Engineer: What surface does this nanobody cover on its target, an AcrR family transcriptional regulator?

The target sequence is: MAPGTPSGRPPGRPPGRPRSSVDAEVFAATLRTVHELGYTRATVDRIAAAAGVAKTTIYRRWPSKGELITACLIDTFGPLPLTGRDRDEDLAAAIRWGVAKIGEPGVAAAFAGVFTDAVSDPALREVLTTRLQDPYRIALQEALGESEQRVLFVVDVVVGTLLHRMGITGEPMVESDVELMIDMLRHALRT

The starting nanobody is: QLQLQESGPGLVKPSETLSLTCTVSGGSVNNPFYYWGWIRQPPGKGLEWIGHIFFGELTYYEPSLENRVTISVDTSKNQFSLKLSSVTAADTAVYYCARITSDRELDHRGQGTLVTVSS

This is the structural model for those sequences.
Amino acid sequence: MAPGTPSGRPPGRPPGRPRSSVDAEVFAATLRTVHELGYTRATVDRIAAAAGVAKTTIYRRWPSKGELITACLIDTFGPLPLTGRDRDEDLAAAIRWGVAKIGEPGVAAAFAGVFTDAVSDPALREVLTTRLQDPYRIALQEALGESEQRVLFVVDVVVGTLLHRMGITGEPMVESDVELMIDMLRHALRT
Amino acid sequence: QLQLQESGPGLVKPSETLSLTCTVSGGSVNNPFYYWGWIRQPPGKGLEWIGHIFFGELTYYEPSLENRVTISVDTSKNQFSLKLSSVTAADTAVYYCARITSDRELDHRGQGTLVTVSS
Repeated sequence: MAPGTPSGRPPGRPPGRPRSSVDAEVFAATLRTVHELGYTRATVDRIAAAAGVAKTTIYRRWPSKGELITACLIDTFGPLPLTGRDRDEDLAAAIRWGVAKIGEPGVAAAFAGVFTDAVSDPALREVLTTRLQDPYRIALQEALGESEQRVLFVVDVVVGTLLHRMGITGEPMVESDVELMIDMLRHALRT
Repeated sequence: QLQLQESGPGLVKPSETLSLTCTVSGGSVNNPFYYWGWIRQPPGKGLEWIGHIFFGELTYYEPSLENRVTISVDTSKNQFSLKLSSVTAADTAVYYCARITSDRELDHRGQGTLVTVSS
């Protein structure tokens, strides 16, 4: 009888936001700098200054801006909050999780910037695919019981809609928009 | 069905490195649903979070331990490990490995292993 205690959880629970470490400080500075200056002007020099670390400290951990941004996005998104028990609820939870994460300050701009760089940089594109997209895709395929193609379409729709709203339309999605997207994708997966 | 089992020496000399391994069965350490972490309970004290790892790559450590702790993953053996360097008597504790959810809750935990730091 090993699963979760019925009477409570042990003390020693990790903090909701990790206390500062060099990596956490650099990631926070990265998103803040991208939020304030935009992706292009958020140079590694400026990120290092905002984090209070030497540029060499950053390059020792992440060889390029693209790799730094990728690690930062992985940290931002974190674990999927899915149960695997009800696919309709898990789809809605995944969409709401994605909406919440990409709406955090600097995240949409960071993602759009690294996406633009990857269009003409196959090595960076491979990093994004293998280290960022693939793990979430595989987890979603398992939780939803869906094919790779259908899950990639879900990702395409959610990410594309969010970036368009933030970059072109200039308006964030409201709750009724999120509900419509969930309903459309739920219907599409049933066909 | 998911099981976590700690292994490693129960006695470590001061100034040496405490090294523990958690073997995971019934699930994969390489998945984006969970963090994999270590907690400990010193004698007469509450549980303390040491750190955790996401995706075998991003590590998160208790700031007071950060300079002495390393958590790593071996995906080929489905294991993750803890190394705590330069130990003192204050590091004597029962050490547990755990699976940690996105809400930062420990939904599975090992039996725990006592590590004593003593001359």

Analyst: It covers a proline-rich stretch near the N-terminus, a helix end with its following loop, and the face of another helix. All structures and binding effects here are computed, and would need checking by experiment. Numbering runs sequentially along each chain, without an antibody scheme.

Engineer: Take F54N in CDR2. The binder's Phe54 rests against target Ile74, Gly78 and Pro79.

Analyst: The variant is predicted to bind worse, and has no reliable placement on the target. A small polar amide probably cannot replace a ring covering this nonpolar patch.

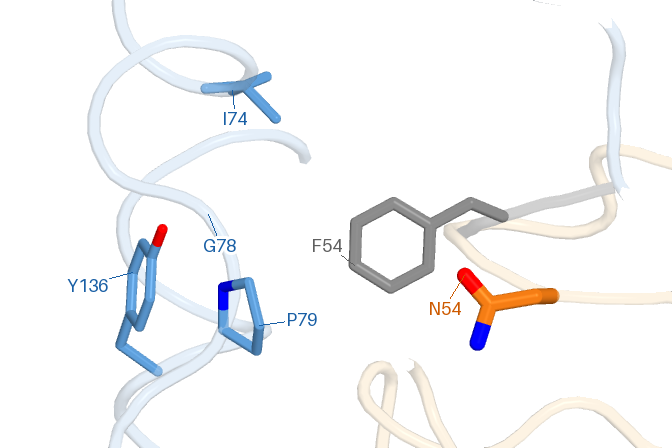
F54N, with the old side chain gray, the new one orange, and target Ile74, Gly78, Pro79 and Tyr136 blue. The close-ups each come from a single predicted structure, whose polar contacts are dashed; a bond that most other predictions lack is treated as absent in the text.

Engineer: What about Y35N in CDR1, where Tyr35 lies against target Pro79?

Analyst: It is less likely to bind, by the model, and its contacts are uncertain. Aromatic rings stack well on proline, which asparagine presumably cannot match.

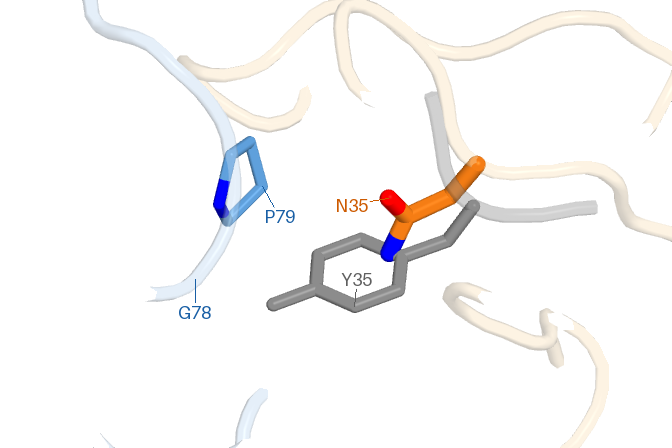
Y35N beside target Gly78 and Pro79.

Engineer: Its neighbour Tyr34 only grazes target Pro79. How does Y34P fare?

Analyst: Predicted binding is worse, with no dependable arrangement of the complex. Proline restricts the backbone and removes an amide hydrogen, so it may distort CDR1.

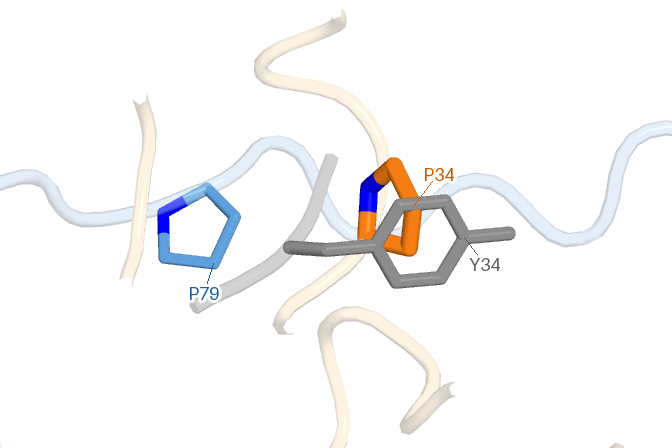
Y34P near target Pro79.

Engineer: H52Y changes a CDR2 histidine that touches target Pro14.

Analyst: This is predicted to bind worse. Where it would sit is unclear, but the larger ring may crowd the target's proline-rich stretch.

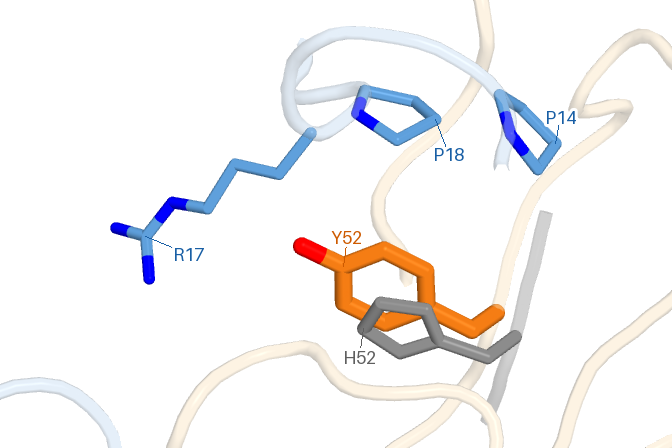
H52Y with target Pro14, Arg17 and Pro18.

Engineer: And D107N in CDR3? Asp107 makes only glancing contact with target Pro3 and Gly4.

Analyst: By the model, binding becomes less likely, and no trustworthy complex emerges. Those faint contacts do not explain the result.

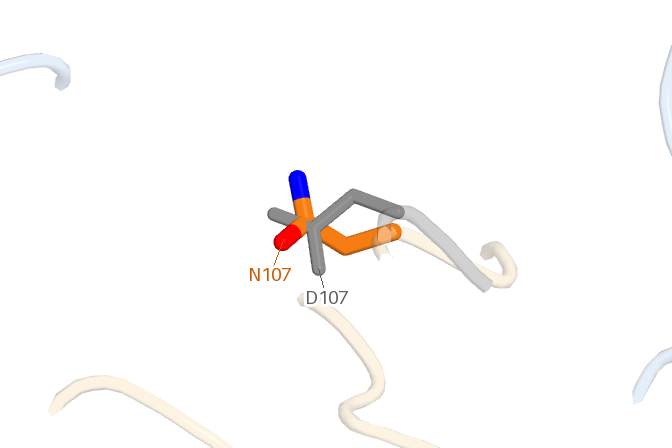
D107N laid onto the parent's pose, with no target residue close enough to draw.

Engineer: Y35F returns to the binder tyrosine on target Pro79, removing just its hydroxyl.

Analyst: It too is predicted to bind worse, without a settled placement. Since both phenylalanine and asparagine fall short, the position seems to need ring and hydroxyl together, though the contacts show no role for the hydroxyl.

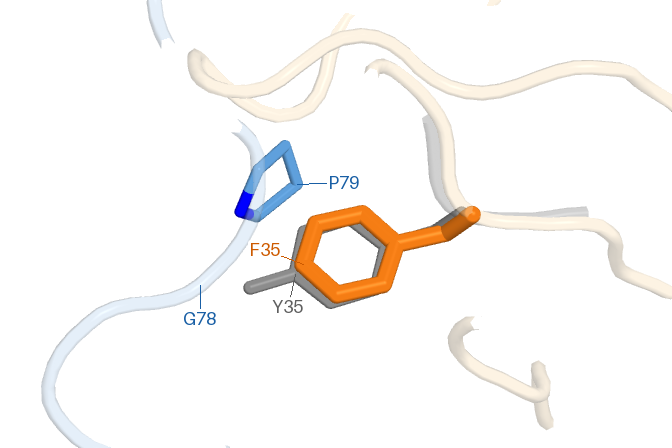
Y35F beside target Gly78 and Pro79.

Engineer: What does L58D do? Leu58 in CDR2 leans on target Ile74 and Asp75.

Analyst: The model makes it less likely to bind, so the starting design remains the parent sequence. The new contacts are unresolved, but aspartate plausibly gives up nonpolar packing and repels target Asp75.

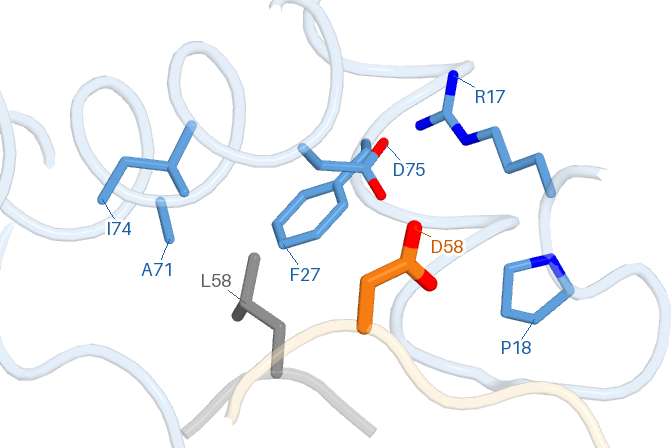
L58D among target residues including Phe27, Ile74 and Asp75.

Engineer: F33A trims a CDR1 ring that touches target Leu80, Leu82 and Ala139.

Analyst: That is predicted to bind better, and F33A enters the parent sequence. Ala33 keeps only the Leu82 contact, and the binder shifts. Its framework residues Ile39 and Trp49 gain target Pro10, and Leu47 gains Arg9, while contacts with target Ser21 and Pro81 go. Removing the bulky ring may let the whole nanobody settle more favorably.

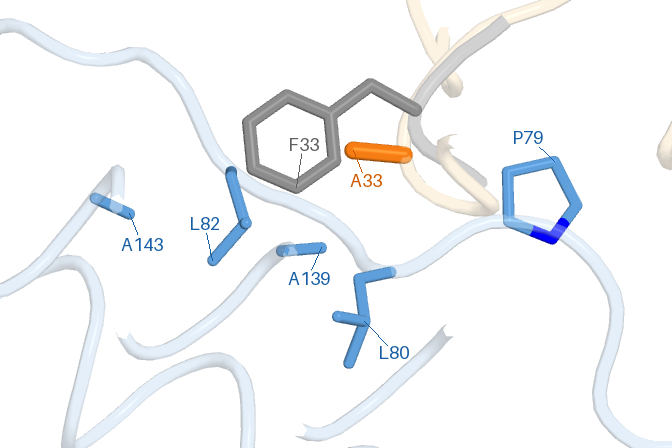
F33A with nearby target residues including Leu80, Leu82 and Ala139.

Engineer: In this parent sequence, Arg104 of CDR3 touches target Pro14. What happens with R104L?

Analyst: Predicted binding is about the same, so arginine stays. Leu104 meets target Gly16 as the binder shifts, and binder Leu47 loses target Arg9 and Pro10. The positive charge at 104 appears dispensable.

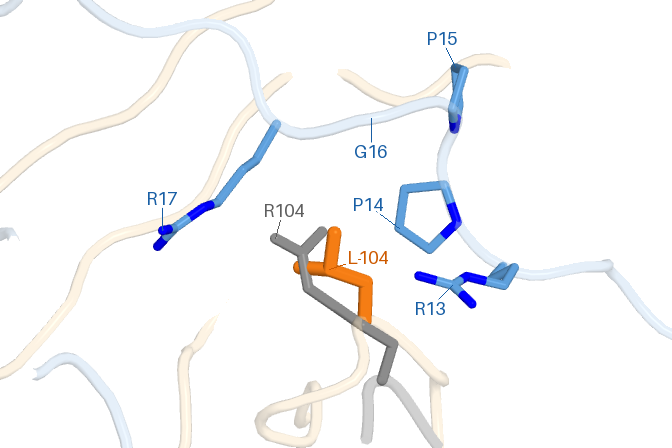
R104L along target Arg13 to Arg17.

Engineer: D103N alters the adjacent aspartate, whose backbone hydrogen-bonds to target Arg13.

Analyst: The variant is about as likely to bind, by the model, and is not kept. Asn103 preserves the bond, probably because a backbone contact depends little on the side chain. Binder Glu105 loses its salt bridge to target Arg9 at no evident cost.

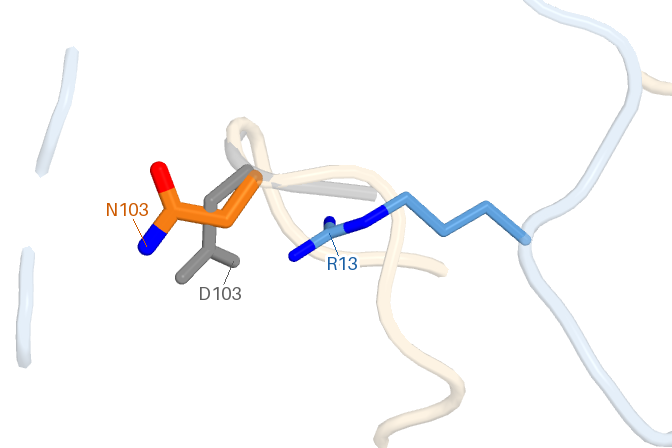
D103N beside target Arg13.

Engineer: How about S102I? Ser102, also in CDR3, sits against target Pro79.

Analyst: It is predicted to bind far worse, and cannot be placed with confidence. A bulky, branched side chain probably does not fit where serine does, even beside a nonpolar partner.

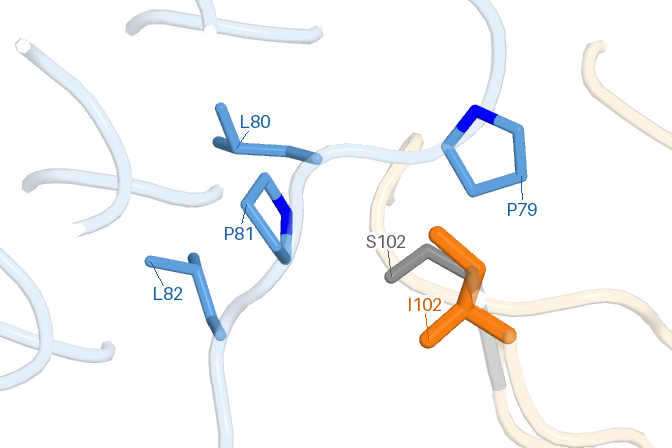
S102I along target Pro79 to Leu82.

Engineer: F55L changes a CDR2 ring that now contacts target Ile74, Arg131 and Pro135.

Analyst: This one is more likely to bind, by the model, and joins the parent sequence. Leu55 touches only Pro135, and the salt bridge from binder Glu105 to target Arg9 disappears. Leucine may fit the helix face more easily, but the contacts alone do not explain the gain.

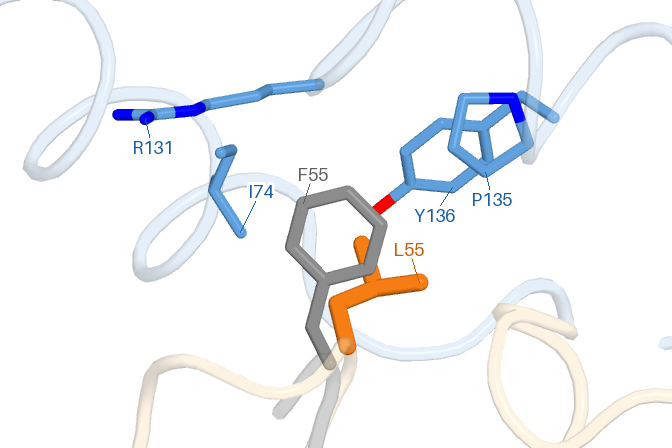
F55L with target Ile74, Arg131, Pro135 and Tyr136.

Engineer: And Y60L, where Tyr60 of CDR2 lies along target Arg17 and Pro18?

Analyst: Predicted binding is essentially unchanged, and tyrosine stays. Leu60 retains Pro18. The binder shifts, its Leu47 and Trp49 trading target Pro10 for Gly12, while its Arg104 backbone bonds to target Arg13. These gains and losses may cancel.

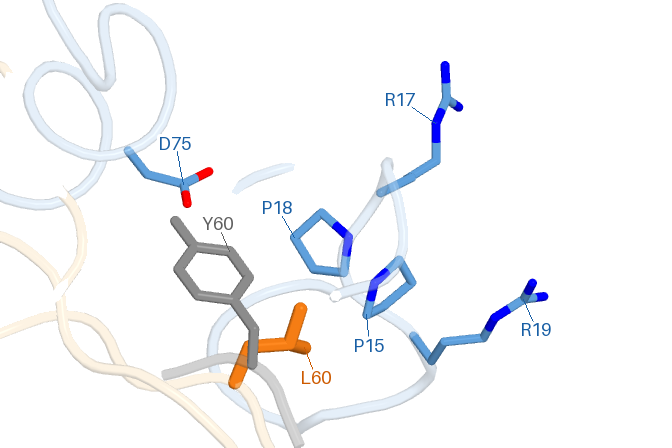
Y60L near target residues including Arg17, Pro18 and Asp75.

Engineer: Consider P32A in CDR1. Pro32 shares a backbone hydrogen bond with target Leu80 and nestles against Pro135, Tyr136 and Ala139.

Analyst: The variant is predicted to bind far better and becomes the parent sequence. Ala32 keeps the Leu80 bond and the packing against Pro135 and Tyr136, and adds a backbone hydrogen bond to Pro135. Unlike proline, alanine has an amide hydrogen to donate, which likely explains much of the gain. Nearby, binder Ser28 bonds to target Glu142 and binder Asn31 meets Ile138 and Ala139, although binder Leu58 leaves target Phe27.

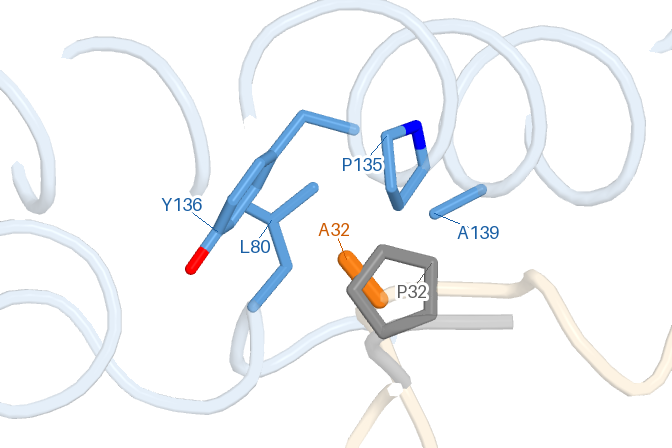
P32A with target Leu80, Pro135, Tyr136 and Ala139.

Engineer: R104I puts a different nonpolar residue in place of the arginine touching target Pro14.

Analyst: Binding is about equally likely, by the model, so the parent sequence stands. Ile104 touches target Pro14 and Gly16, while binder Ile39 and Trp49 lose Pro10. As the leucine trial suggested, this position seems tolerant.

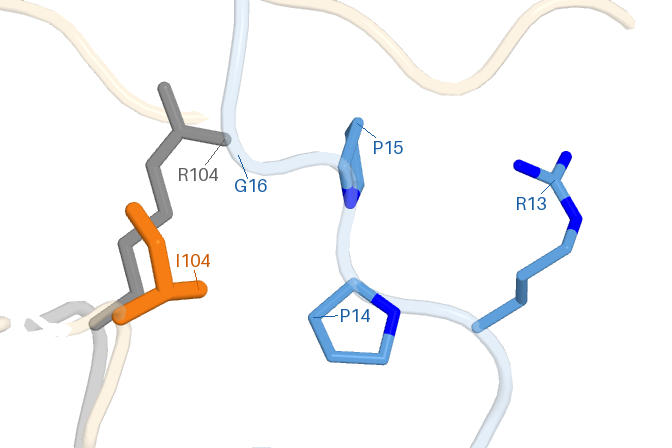
R104I along target Arg13 to Gly16.

Engineer: What of A32L? Ala32 bonds through its backbone to target Leu80 and Pro135, and rests on Pro135 and Tyr136.

Analyst: It is predicted to bind far worse. Leu32 keeps those contacts, but binder Ala33 loses target Leu82 and binder Leu58 loses Ile74. The larger side chain may wedge neighbouring parts of the interface apart, so an amide hydrogen alone seems insufficient.

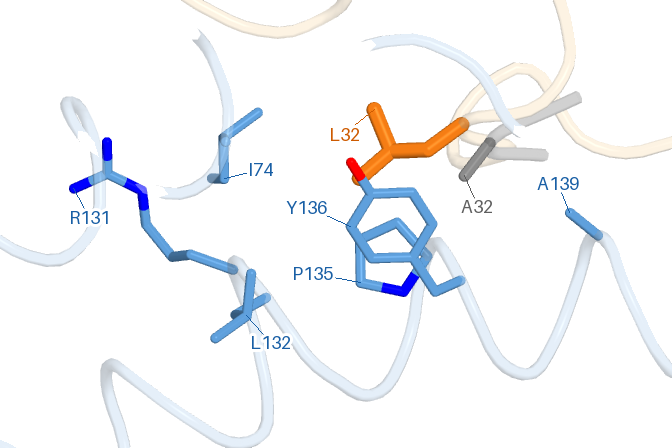
A32L among target residues including Ile74, Pro135 and Tyr136.

Engineer: Y61N replaces a CDR2 tyrosine that just brushes target Pro15.

Analyst: The prediction is for similar binding, and the substitution is left out. Asn61 has the same marginal contact, suggesting that neither side chain contributes much.

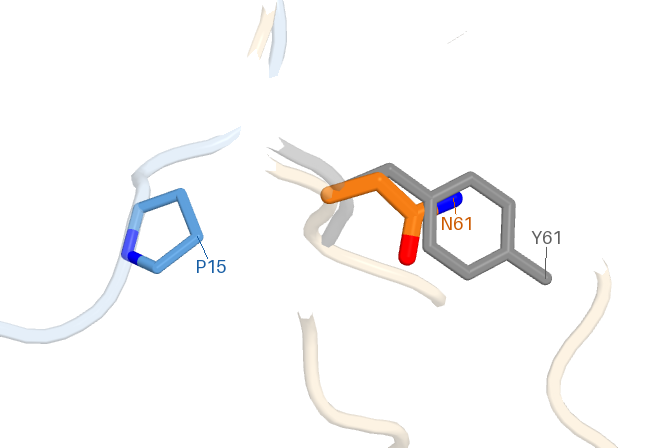
Y61N near target Pro15.

Engineer: And G27D in CDR1, where Gly27 scarcely reaches target Glu142?

Analyst: The model rates it less likely to bind, so glycine stays. Asp27 finds no lasting partner. Binder Ser28 and Asn31 lose their hydrogen bonds to Glu142, Ala33 loses target Leu82, and Arg104 gains target Gly16 but nears the like-charged Arg13. Repulsion from Glu142, or the loss of glycine's flexibility, could displace CDR1.

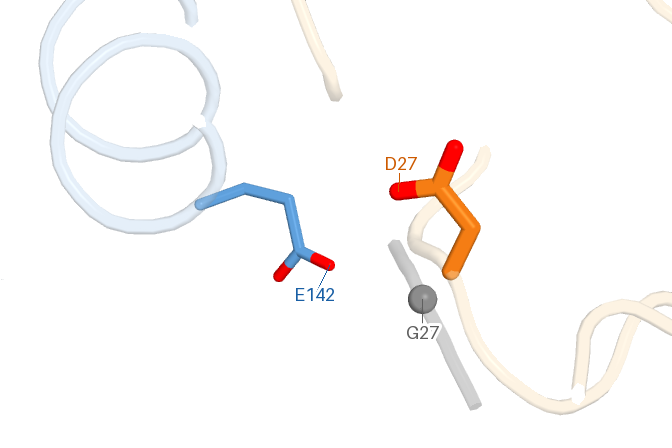
G27D near target Glu142.

Engineer: Which design comes out best overall?

Analyst: The one carrying P32A, F33A and F55L. It is predicted to bind far better than the start, with a confidently modelled interface.

Its sequence is: QLQLQESGPGLVKPSETLSLTCTVSGGSVNNAAYYWGWIRQPPGKGLEWIGHIFLGELTYYEPSLENRVTISVDTSKNQFSLKLSSVTAADTAVYYCARITSDRELDHRGQGTLVTVSS

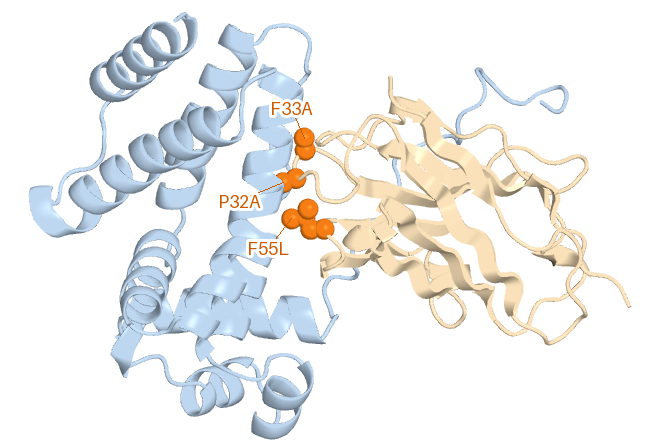
The whole final complex, with the target pale blue, the binder pale orange, and the side chains changed by P32A, F33A and F55L as orange spheres.

Engineer: What does this target want from a binder?

Analyst: The predictions favor a compact CDR1 whose backbone can reach target Leu80 and Pro135, with alanine at binder positions 32 and 33, and Ser28 and Asn31 bonding to target Glu142. They prefer leucine to phenylalanine at 55. Around target Ile74 and Pro79, they favor keeping the binder's aromatic Tyr35 and Phe54, nonpolar Leu58 and small Ser102. The proline-rich stretch lies against binder His52 and the framework's Ile39, Leu47 and Trp49, though no trial varies those framework residues.

Binder positions 60, 61, 103 and 104 tolerate the substitutions tried. The predictions argue against extra bulk at 32, 52 or 102, aspartate at 27 or 58, proline at 34, asparagine at 107, and removing the hydroxyl of Tyr35.